# Mutations in an antibody Fv against a Brevibacillus IDEAL domain-containing protein

The target was an IDEAL domain-containing protein from Brevibacillus.

Target sequence: MKINRGSVLSKEYFLAYIKHIMLVFQLNVEEAKRKTEDQLFRGNMYAYGEETRDNFLKAFDELKLRFK

Starting Fv, numbered sequentially along each chain: VH: QVQLVESGGGVVRPGRSLRLSCAASGFTFSNHAMNWVRQAPGKGLEWVAYIFPMGPFIYYRDSVKGRFTISRDDSKNTLYLQMNSLRTEDTAVYYCARAPDQYDYYTGGIGAFDVWGLGTTVTVSS VL: DIVMTQSPLSLSVTPGEPASISCRSSQSVFNEQFGNLLDWYLQKPGHSPQLLIYLASNRASGVPDRFSGSGSGTEYTLKISRVEAEDVGVYYCMQTGGFPYTFGQGTKLEIK

Co-folded model of the target and the binder:
């Protein structure tokens, strides 16, 4: 299933997404963030709007607290 | 009460199709990755397929790739398995199984199948 | 694929005595971020599987403390300190360290 690109993706969505990338690719938080940026945003952090970008960055910040 | 109920099993000849459904209740279905696990008569457990909440991650065991499609309708709290080109070796009880809440800050997406359905029987026989 | 090998495949135990089941993986299922990605399940006769232990050593909700899990990397053990009649069934380990997820062959536990 594809994510609806017209809607704001939540912080909770990105918490789950980044964690899954960490698990599947055996990455730390920083590496998983970079991989998500490459695969989902493809070099344009505003591809899905400013609120979605901000939610992604908030999710990353929260994960850094858990997985330092 | 947390519950998963499978349906759609039956007896079919090789080469035919079946669609299994798994109705979820008592929890926020859209927060959980879901799995299909099967068990052939007198045999052990075999993982079949995985689907992440709302997409985009889907995985299959090799023996069913290209024949089976896992999907979900979060608005109906229902998990599906479309099984095409069925073979006799697909004969099994099929269970749906819930992975932990993916949005839990510490434990989401990690760990084990904590809720299982009762299973639905698929028999592929000449 | 990661192959999970259980031993023994069958156990016959006197009530009140301990039991031990081992599970070996063909490669490490340890993840540096998440720990040992190994679970244990019990399937009682005529029932669906139920989770006993997750992340190698954590008991699932409602599981008696006579069940314990240990191990790391490629070797894992489930122990039952005092076997009871309700513990009869088939025990499976499963790894979630990599797709496809894979189960061990199962260990059938019976009461003498």
């Amino acid at each position: 299933m594809k994510i609806n690109r017209g809607s704001v993706l939540s912080k909770e969505y990105f918490l789950a997404y980044i964690k899954h990338i960490m698990l599947v690719f055996q990455l730390n938080v920083e590496e998983a963030k970079r991989k998500t940026e490459d695969q989902l945003f493809r070099g344009n952090m505003y591809a899905y709007g400013e609120e979605t970008r901000d939610n992604f960055l908030k999710a990353f910040d929260e994960l850094k607290l858990r997985f330092k | 009460q947390v519950q998963l109920v499978e349906s759609g099993g039956g007896v079919v000849r090789p080469g035919r199709s079946l669609r299994l459904s798994c109705a979820a209740s008592g929890f926020t279905f859209s927060n959980h990755a879901m799995n299909w696990v099967r068990q052939a008569p007198g045999k052990g457990l075999e993982w079949v397929a995985y689907i992440f909440p709302m997409g985009p991650f889907i995985y299959y065991r090799d023996s069913v790739k290209g024949r089976f499609t896992i999907s979900r309708d979060d608005s109906k709290n229902t998990l599906y398995l479309q099984m095409n080109s069925l073979r006799t070796e697909d004969t099994a009880v099929y269970y749906c199984a819930r992975a932990p809440d993916q949005y839990d800050y510490y434990t989401g997406g990690i760990g084990a199948f904590d809720v299982w359905g009762l299973g639905t029987t698929v028999t592929v026989s000449s | 694929d990661i192959v999970m090998t259980q031993s023994p495949l069958s156990l016959s135990v006197t009530p009140g005595e301990p039991a031990s089941i081992s599970c070996r993986s063909s490669q490490s299922v340890f993840n540096e971020q998440f720990g040992n990605l190994l679970d244990w399940y019990l399937q009682k006769p005529g029932h669906s599987p139920q989770l006993l232990i997750y992340l190698a050593s954590n008991r699932a909700s409602g599981v008696p403390d006579r069940f314990s899990g240990s191990g790391s990397g490629t070797e894992y053990t489930l122990k039952i300190s005092r076997v009871e009649a309700e513990d009869v069934g088939v025990y499976y380990c499963m790894q979630t360290g990599g797709f496809p997820y894979t189960f061990g062959q199962g260990t059938k536990l019976e009461i003498k």

All structures and mutation effects were predicted by computation, and none was measured experimentally.

## Trial 1: VH I58Y/VL F99Y

This pair was predicted to be severely damaging relative to the starting design, which remained the reference. VL F99 had rested against target V24, while VH I58 had made no stable contact. The mutant could not be placed reliably, so the cause was unresolved.

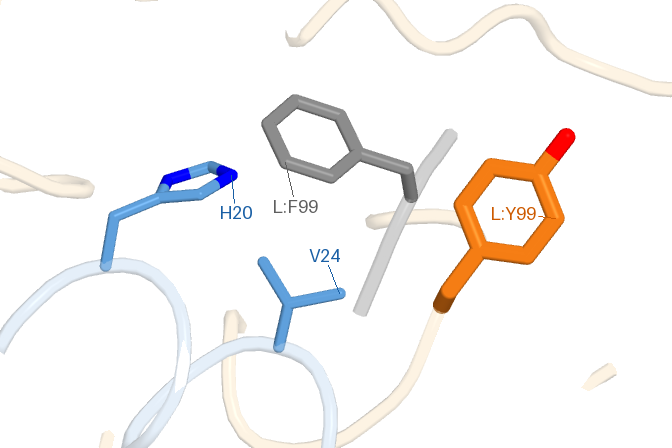
VL F99Y near target H20 and V24, with the old side chain gray, the new one orange and target residues blue. In every panel, a dashed line is a polar contact in that particular model; the text counts only contacts that most of the models share.

## Trial 2: VH F57D/Y59M

Predicted affinity decreased. VH F57 had covered target Y17, H20 and I21, whereas aspartate reached only H20, forming a hydrogen bond. Methionine lost both the packing and the hydrogen bond of VH Y59 with that histidine, and the Fv shifted. One new polar contact apparently could not replace two aromatic side chains.

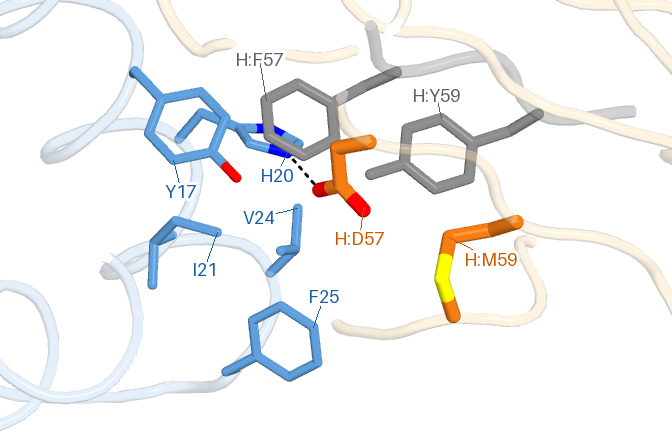
VH F57D/Y59M with target Y17, H20, I21, V24 and F25.

## Trial 3: VH Y105S/VL F34W

The combination was predicted to be tolerated. Tryptophan retained the contacts of VL F34 with target K19, M22, L23 and F67, suggesting room for a larger ring. Serine gave up the contact of VH Y105 with target R66. The reference was unchanged.

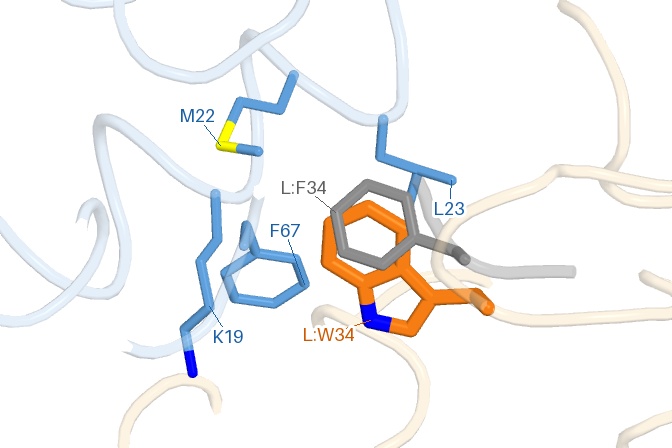
VL F34W against target K19, M22, L23 and F67.

## Trial 4: VH M54L/P56V

This variant came out behind in the prediction. Leucine lay against target Y13, as methionine had. VH P56 had only grazed target M1, Y13 and Y17, while valine engaged Y17 more fully. These contacts did not explain the decline.

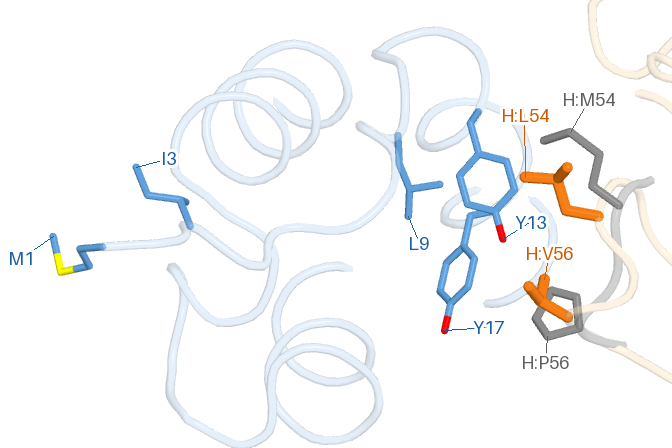
VH M54L/P56V with target M1, I3, L9, Y13 and Y17.

## Trial 5: VH F52P/VL F34P

The calculation strongly disfavored the two prolines and gave no dependable complex. VH F52 had contacted target A16, Y17 and H20, and VL F34 had contacted target K19, M22, L23 and F67. Removing both rings probably stripped away central packing, and proline may also have distorted the loops.

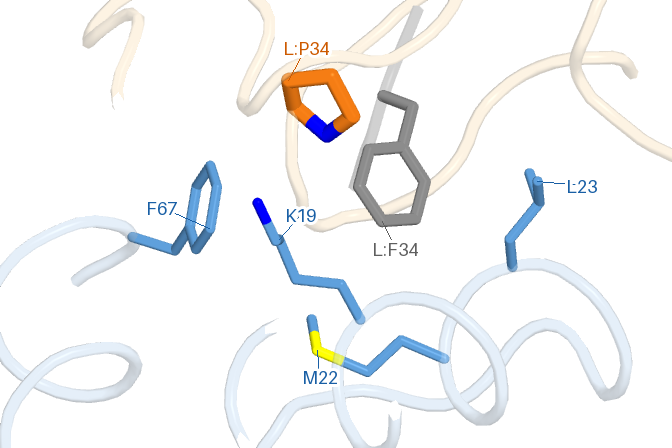
VL F34P beside target K19, M22, L23 and F67.

## Trial 6: VH M54I/VL Q33L

Predicted affinity was essentially unchanged, and neither mutation was kept. Isoleucine extended the contact of VH M54 from target Y13 to A16 and Y17, although VH F52 lost target Y17. Leucine preserved the contacts of VL Q33 with target M22 and F67 but not N28. Gains and losses may have cancelled.

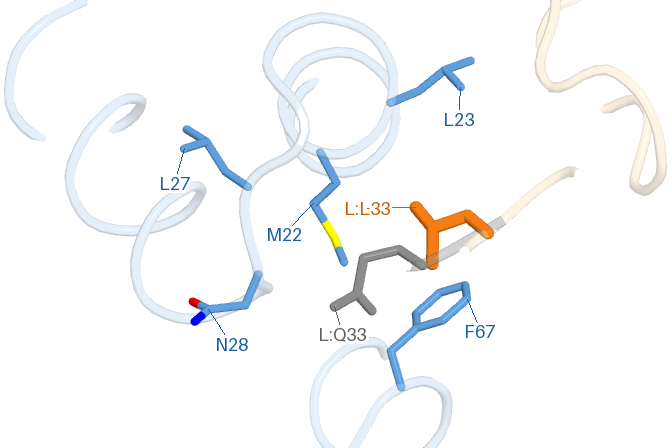
VL Q33L among target M22, L23, L27, N28 and F67.

## Trial 7: VH G55D/VL L37R

By the model, this variant was about as likely to bind as the reference, which was retained. Glycine had lacked a stable contact, whereas VH D55 hydrogen-bonded to the backbone of target M1. VL residue 37 only brushed target L23 in either form. Bonds to a possibly mobile chain end may have added little.

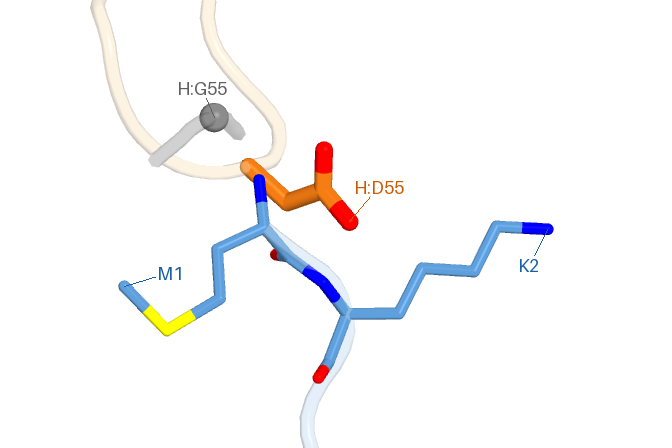
VH G55D next to target M1 and K2.

## Trial 8: VH Y106N/VL Y101F

The pair came out level in the prediction and was not adopted. Asparagine lost the contact of VH Y106 with target R66, and neither aromatic at VL 101 engaged the target steadily. The lost contact appeared dispensable, although a new hydrogen bond from VL N31 to the backbone of target L23 may have compensated.

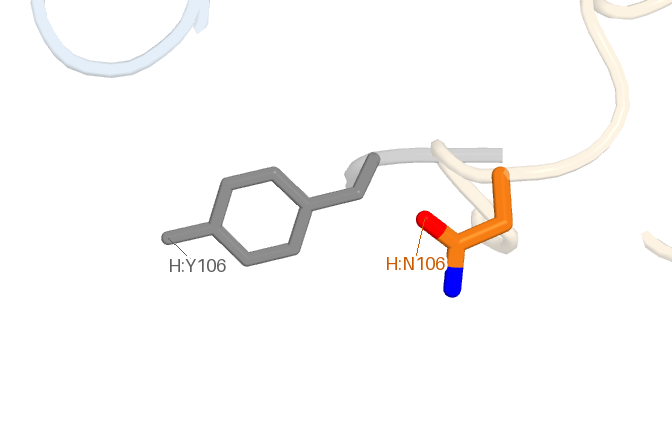
VH Y106N, with the old binder overlaid on the new pose and no target residue close enough to draw.

## Trial 9: VH P56Q/Y59W

The mutant was far less likely to bind, by the model, and its placement was uncertain. VH P56 had lightly touched target M1, Y13 and Y17, while VH Y59 had packed against and hydrogen-bonded to target H20. The larger replacements may have crowded the site, and tryptophan also lacked the tyrosine hydroxyl.

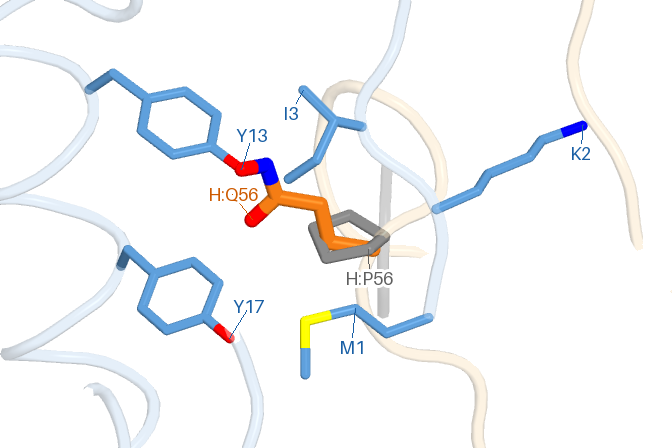
VH P56Q near target M1, K2, I3, Y13 and Y17.

## Trial 10: VH M54H/VL F34D

Predicted affinity fell sharply, and no reliable binding mode emerged. VH M54 had contacted target Y13, and VL F34 had occupied the patch formed by target K19, M22, L23 and F67. A carboxylate was probably ill suited to this largely nonpolar patch, though the histidine may have contributed.

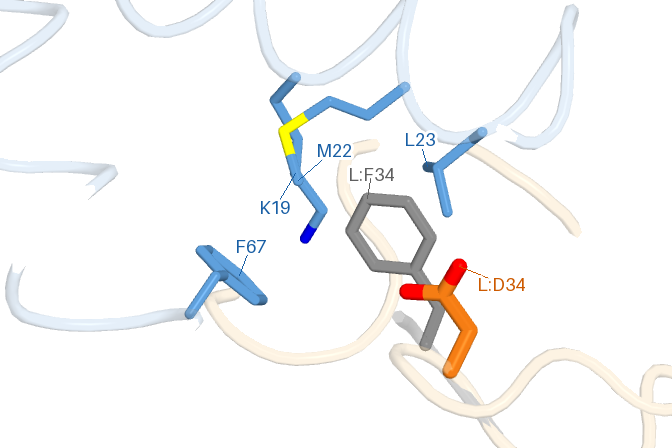
VL F34D with target K19, M22, L23 and F67.

## Trial 11: VH G55S/D104L

The calculation was indifferent to this pair, so the reference stood. Serine added a contact with target Y13 that glycine had lacked, without evident benefit. VH residue 104 only skimmed target K19 as either aspartate or leucine, consistent with a peripheral role.

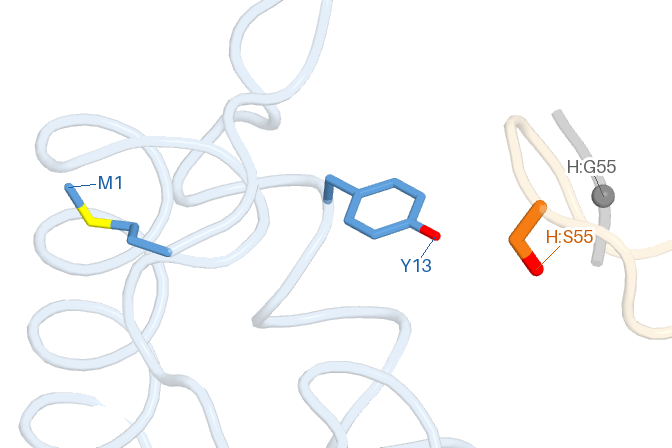
VH G55S beside target M1 and Y13.

## Trial 12: VH F57L/Y106D

These mutations were predicted to be tolerated but were not carried forward. Leucine maintained the contacts of VH F57 with target Y17, H20 and I21, suggesting that nonpolar bulk sufficed without a ring. Aspartate lost the contact of VH Y106 with target R66, despite its complementary charge.

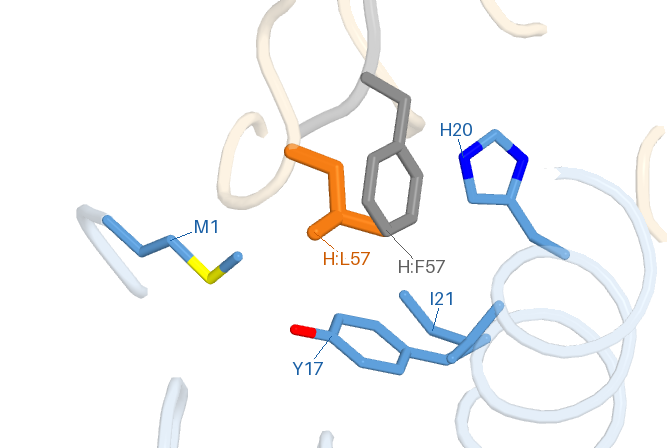
VH F57L against target M1, Y17, H20 and I21.

## Trial 13: VH P56A/Y105A

Predicted affinity increased, and this variant became the reference. VH A56 settled against target M1 and Y17, which proline had only grazed, while VH A105 largely withdrew from target R66. VH F52 gained contact with target Y13, the VH P53 backbone hydrogen-bonded to that tyrosine, and VH M54 reached target L9. A small, less constrained residue may have let CDR-H2 seat more closely, although neither mutation was tested alone.

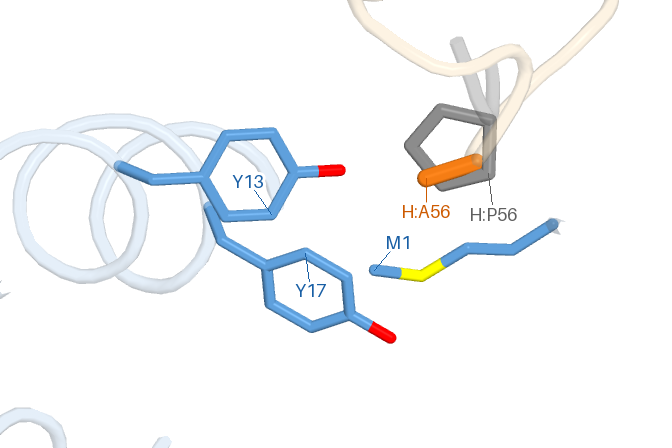
VH P56A with target M1, Y13 and Y17.

## Trial 14: VH D104S/VL Q33Y

The pair was predicted to be advantageous and joined the reference. Tyrosine kept the contacts of VL Q33 with target M22 and F67 and added N28, plausibly because its ring covered more surface. Serine dropped the marginal contact of VH D104 with target K19. Nearby, the VH Y106 backbone hydrogen-bonded to that lysine and VH T107 met target L23, so either mutation could have been responsible.

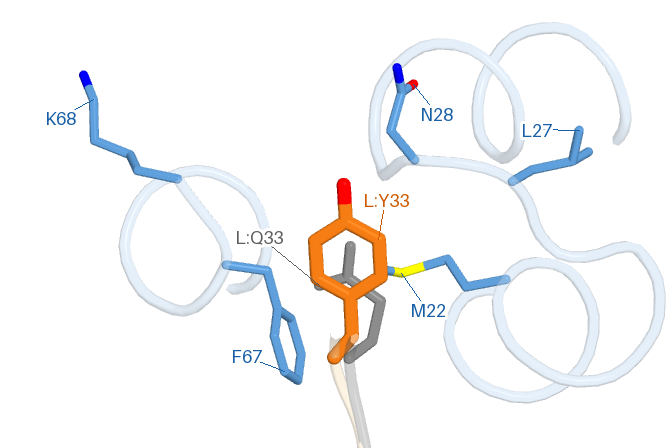
VL Q33Y among target M22, L27, N28, F67 and K68.

## Trial 15: VL G97F/F99N

This variant came out far behind in the prediction. VL F97 gained packing and a backbone hydrogen bond with target Q26, which glycine had scarcely reached, but asparagine nearly abandoned the contact of VL F99 with target V24. VH Y50 also lost a hydrogen bond to target H20, and VH F52 lost target Y13 and A16, suggesting that the disturbance spread across the interface.

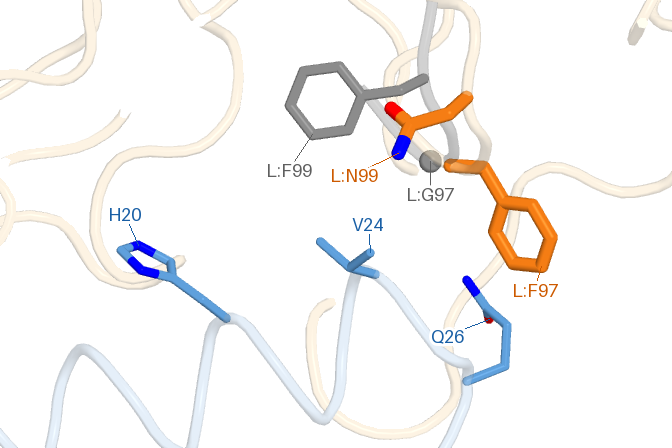
VL G97F/F99N near target H20, V24 and Q26.

## Trial 16: VH Y103L/G108D

The calculation favored this pair, and both mutations entered the reference. VH G108 had only brushed target A16 and K19, whereas aspartate formed salt bridges with target K19 and R66. Leucine retained the contact of VH Y103 with target E12 and added Y13. Charge pairing plausibly outweighed hydrogen bonds lost elsewhere, but its effect was not separated from that of the leucine.

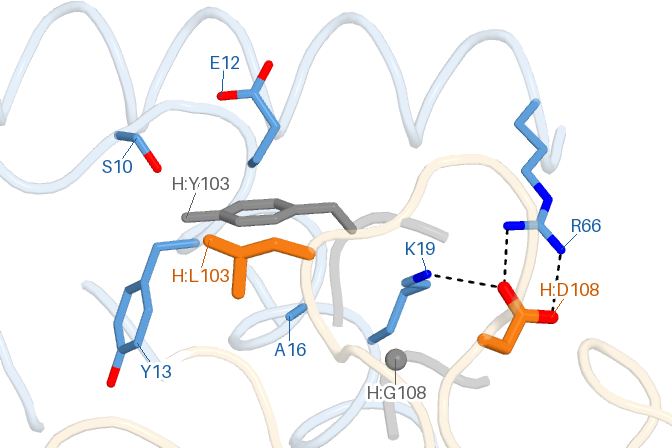
VH Y103L/G108D with target S10, E12, Y13, A16, K19 and R66.

## Trial 17: VH A56P/L103F

By the model, this variant was less likely to bind, and the reference was kept. Proline contacted target M1 and Y17 as alanine had, and phenylalanine added target A16 to the leucine's contacts with E12 and Y13. However, VH F52 and P53 lost their interactions with target Y13, including the backbone hydrogen bond. This partly reversed trial 13, supporting the inference that proline hindered CDR-H2 seating.

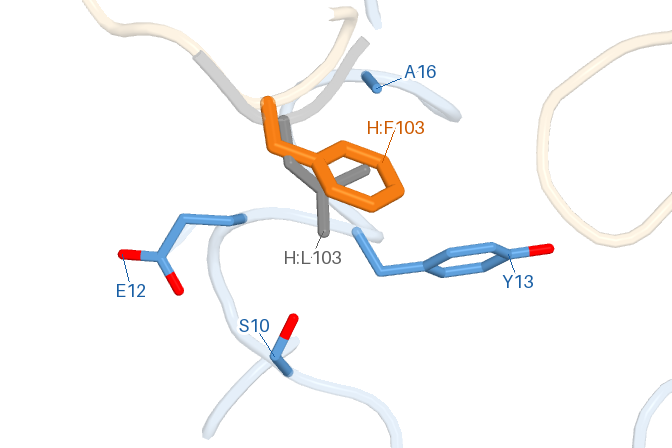
VH L103F beside target S10, E12, Y13 and A16.

## Final design: VH P56A/Y103L/D104S/Y105A/G108D/VL Q33Y

The best design was that of trial 16, which came out far ahead of the start in the prediction and had a confidently modelled interface.

Final sequence: VH: QVQLVESGGGVVRPGRSLRLSCAASGFTFSNHAMNWVRQAPGKGLEWVAYIFPMGAFIYYRDSVKGRFTISRDDSKNTLYLQMNSLRTEDTAVYYCARAPDQLSAYTDGIGAFDVWGLGTTVTVSS VL: DIVMTQSPLSLSVTPGEPASISCRSSQSVFNEYFGNLLDWYLQKPGHSPQLLIYLASNRASGVPDRFSGSGSGTEYTLKISRVEAEDVGVYYCMQTGGFPYTFGQGTKLEIK

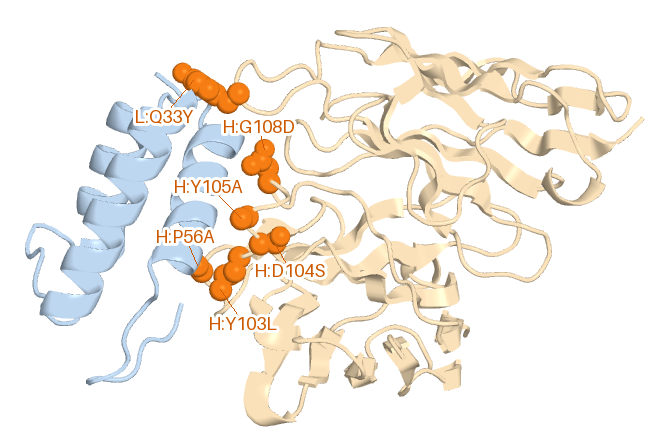
The final complex, with the target pale blue, the binder pale orange and side chains differing from the start as orange spheres.

The predictions favored broad nonpolar coverage of the target's helical surface, although paired mutations left each positional preference an inference. In CDR-H2, this meant an aromatic at VH 52, hydrophobic residues at VH 54 (methionine or isoleucine) and VH 57 (phenylalanine or leucine) along target Y13 to I21, and tyrosines at VH 50 and 59 against target H20. Alanine was preferred at VH 56. Aromatics at VL 33 and 34 suited the patch around target M22 and F67, and phenylalanine at VL 99 suited target V24. In CDR-H3, leucine at VH 103 was favored together with aspartate at VH 108, facing target K19 and R66, while VH 104 to 106 accepted varied side chains.

The predictions argued against combinations that put proline at VH 52 or VL 34, aspartate at VH 57 or VL 34, or residues larger than alanine at VH 56, and against those that replaced VH Y59 or VL F99.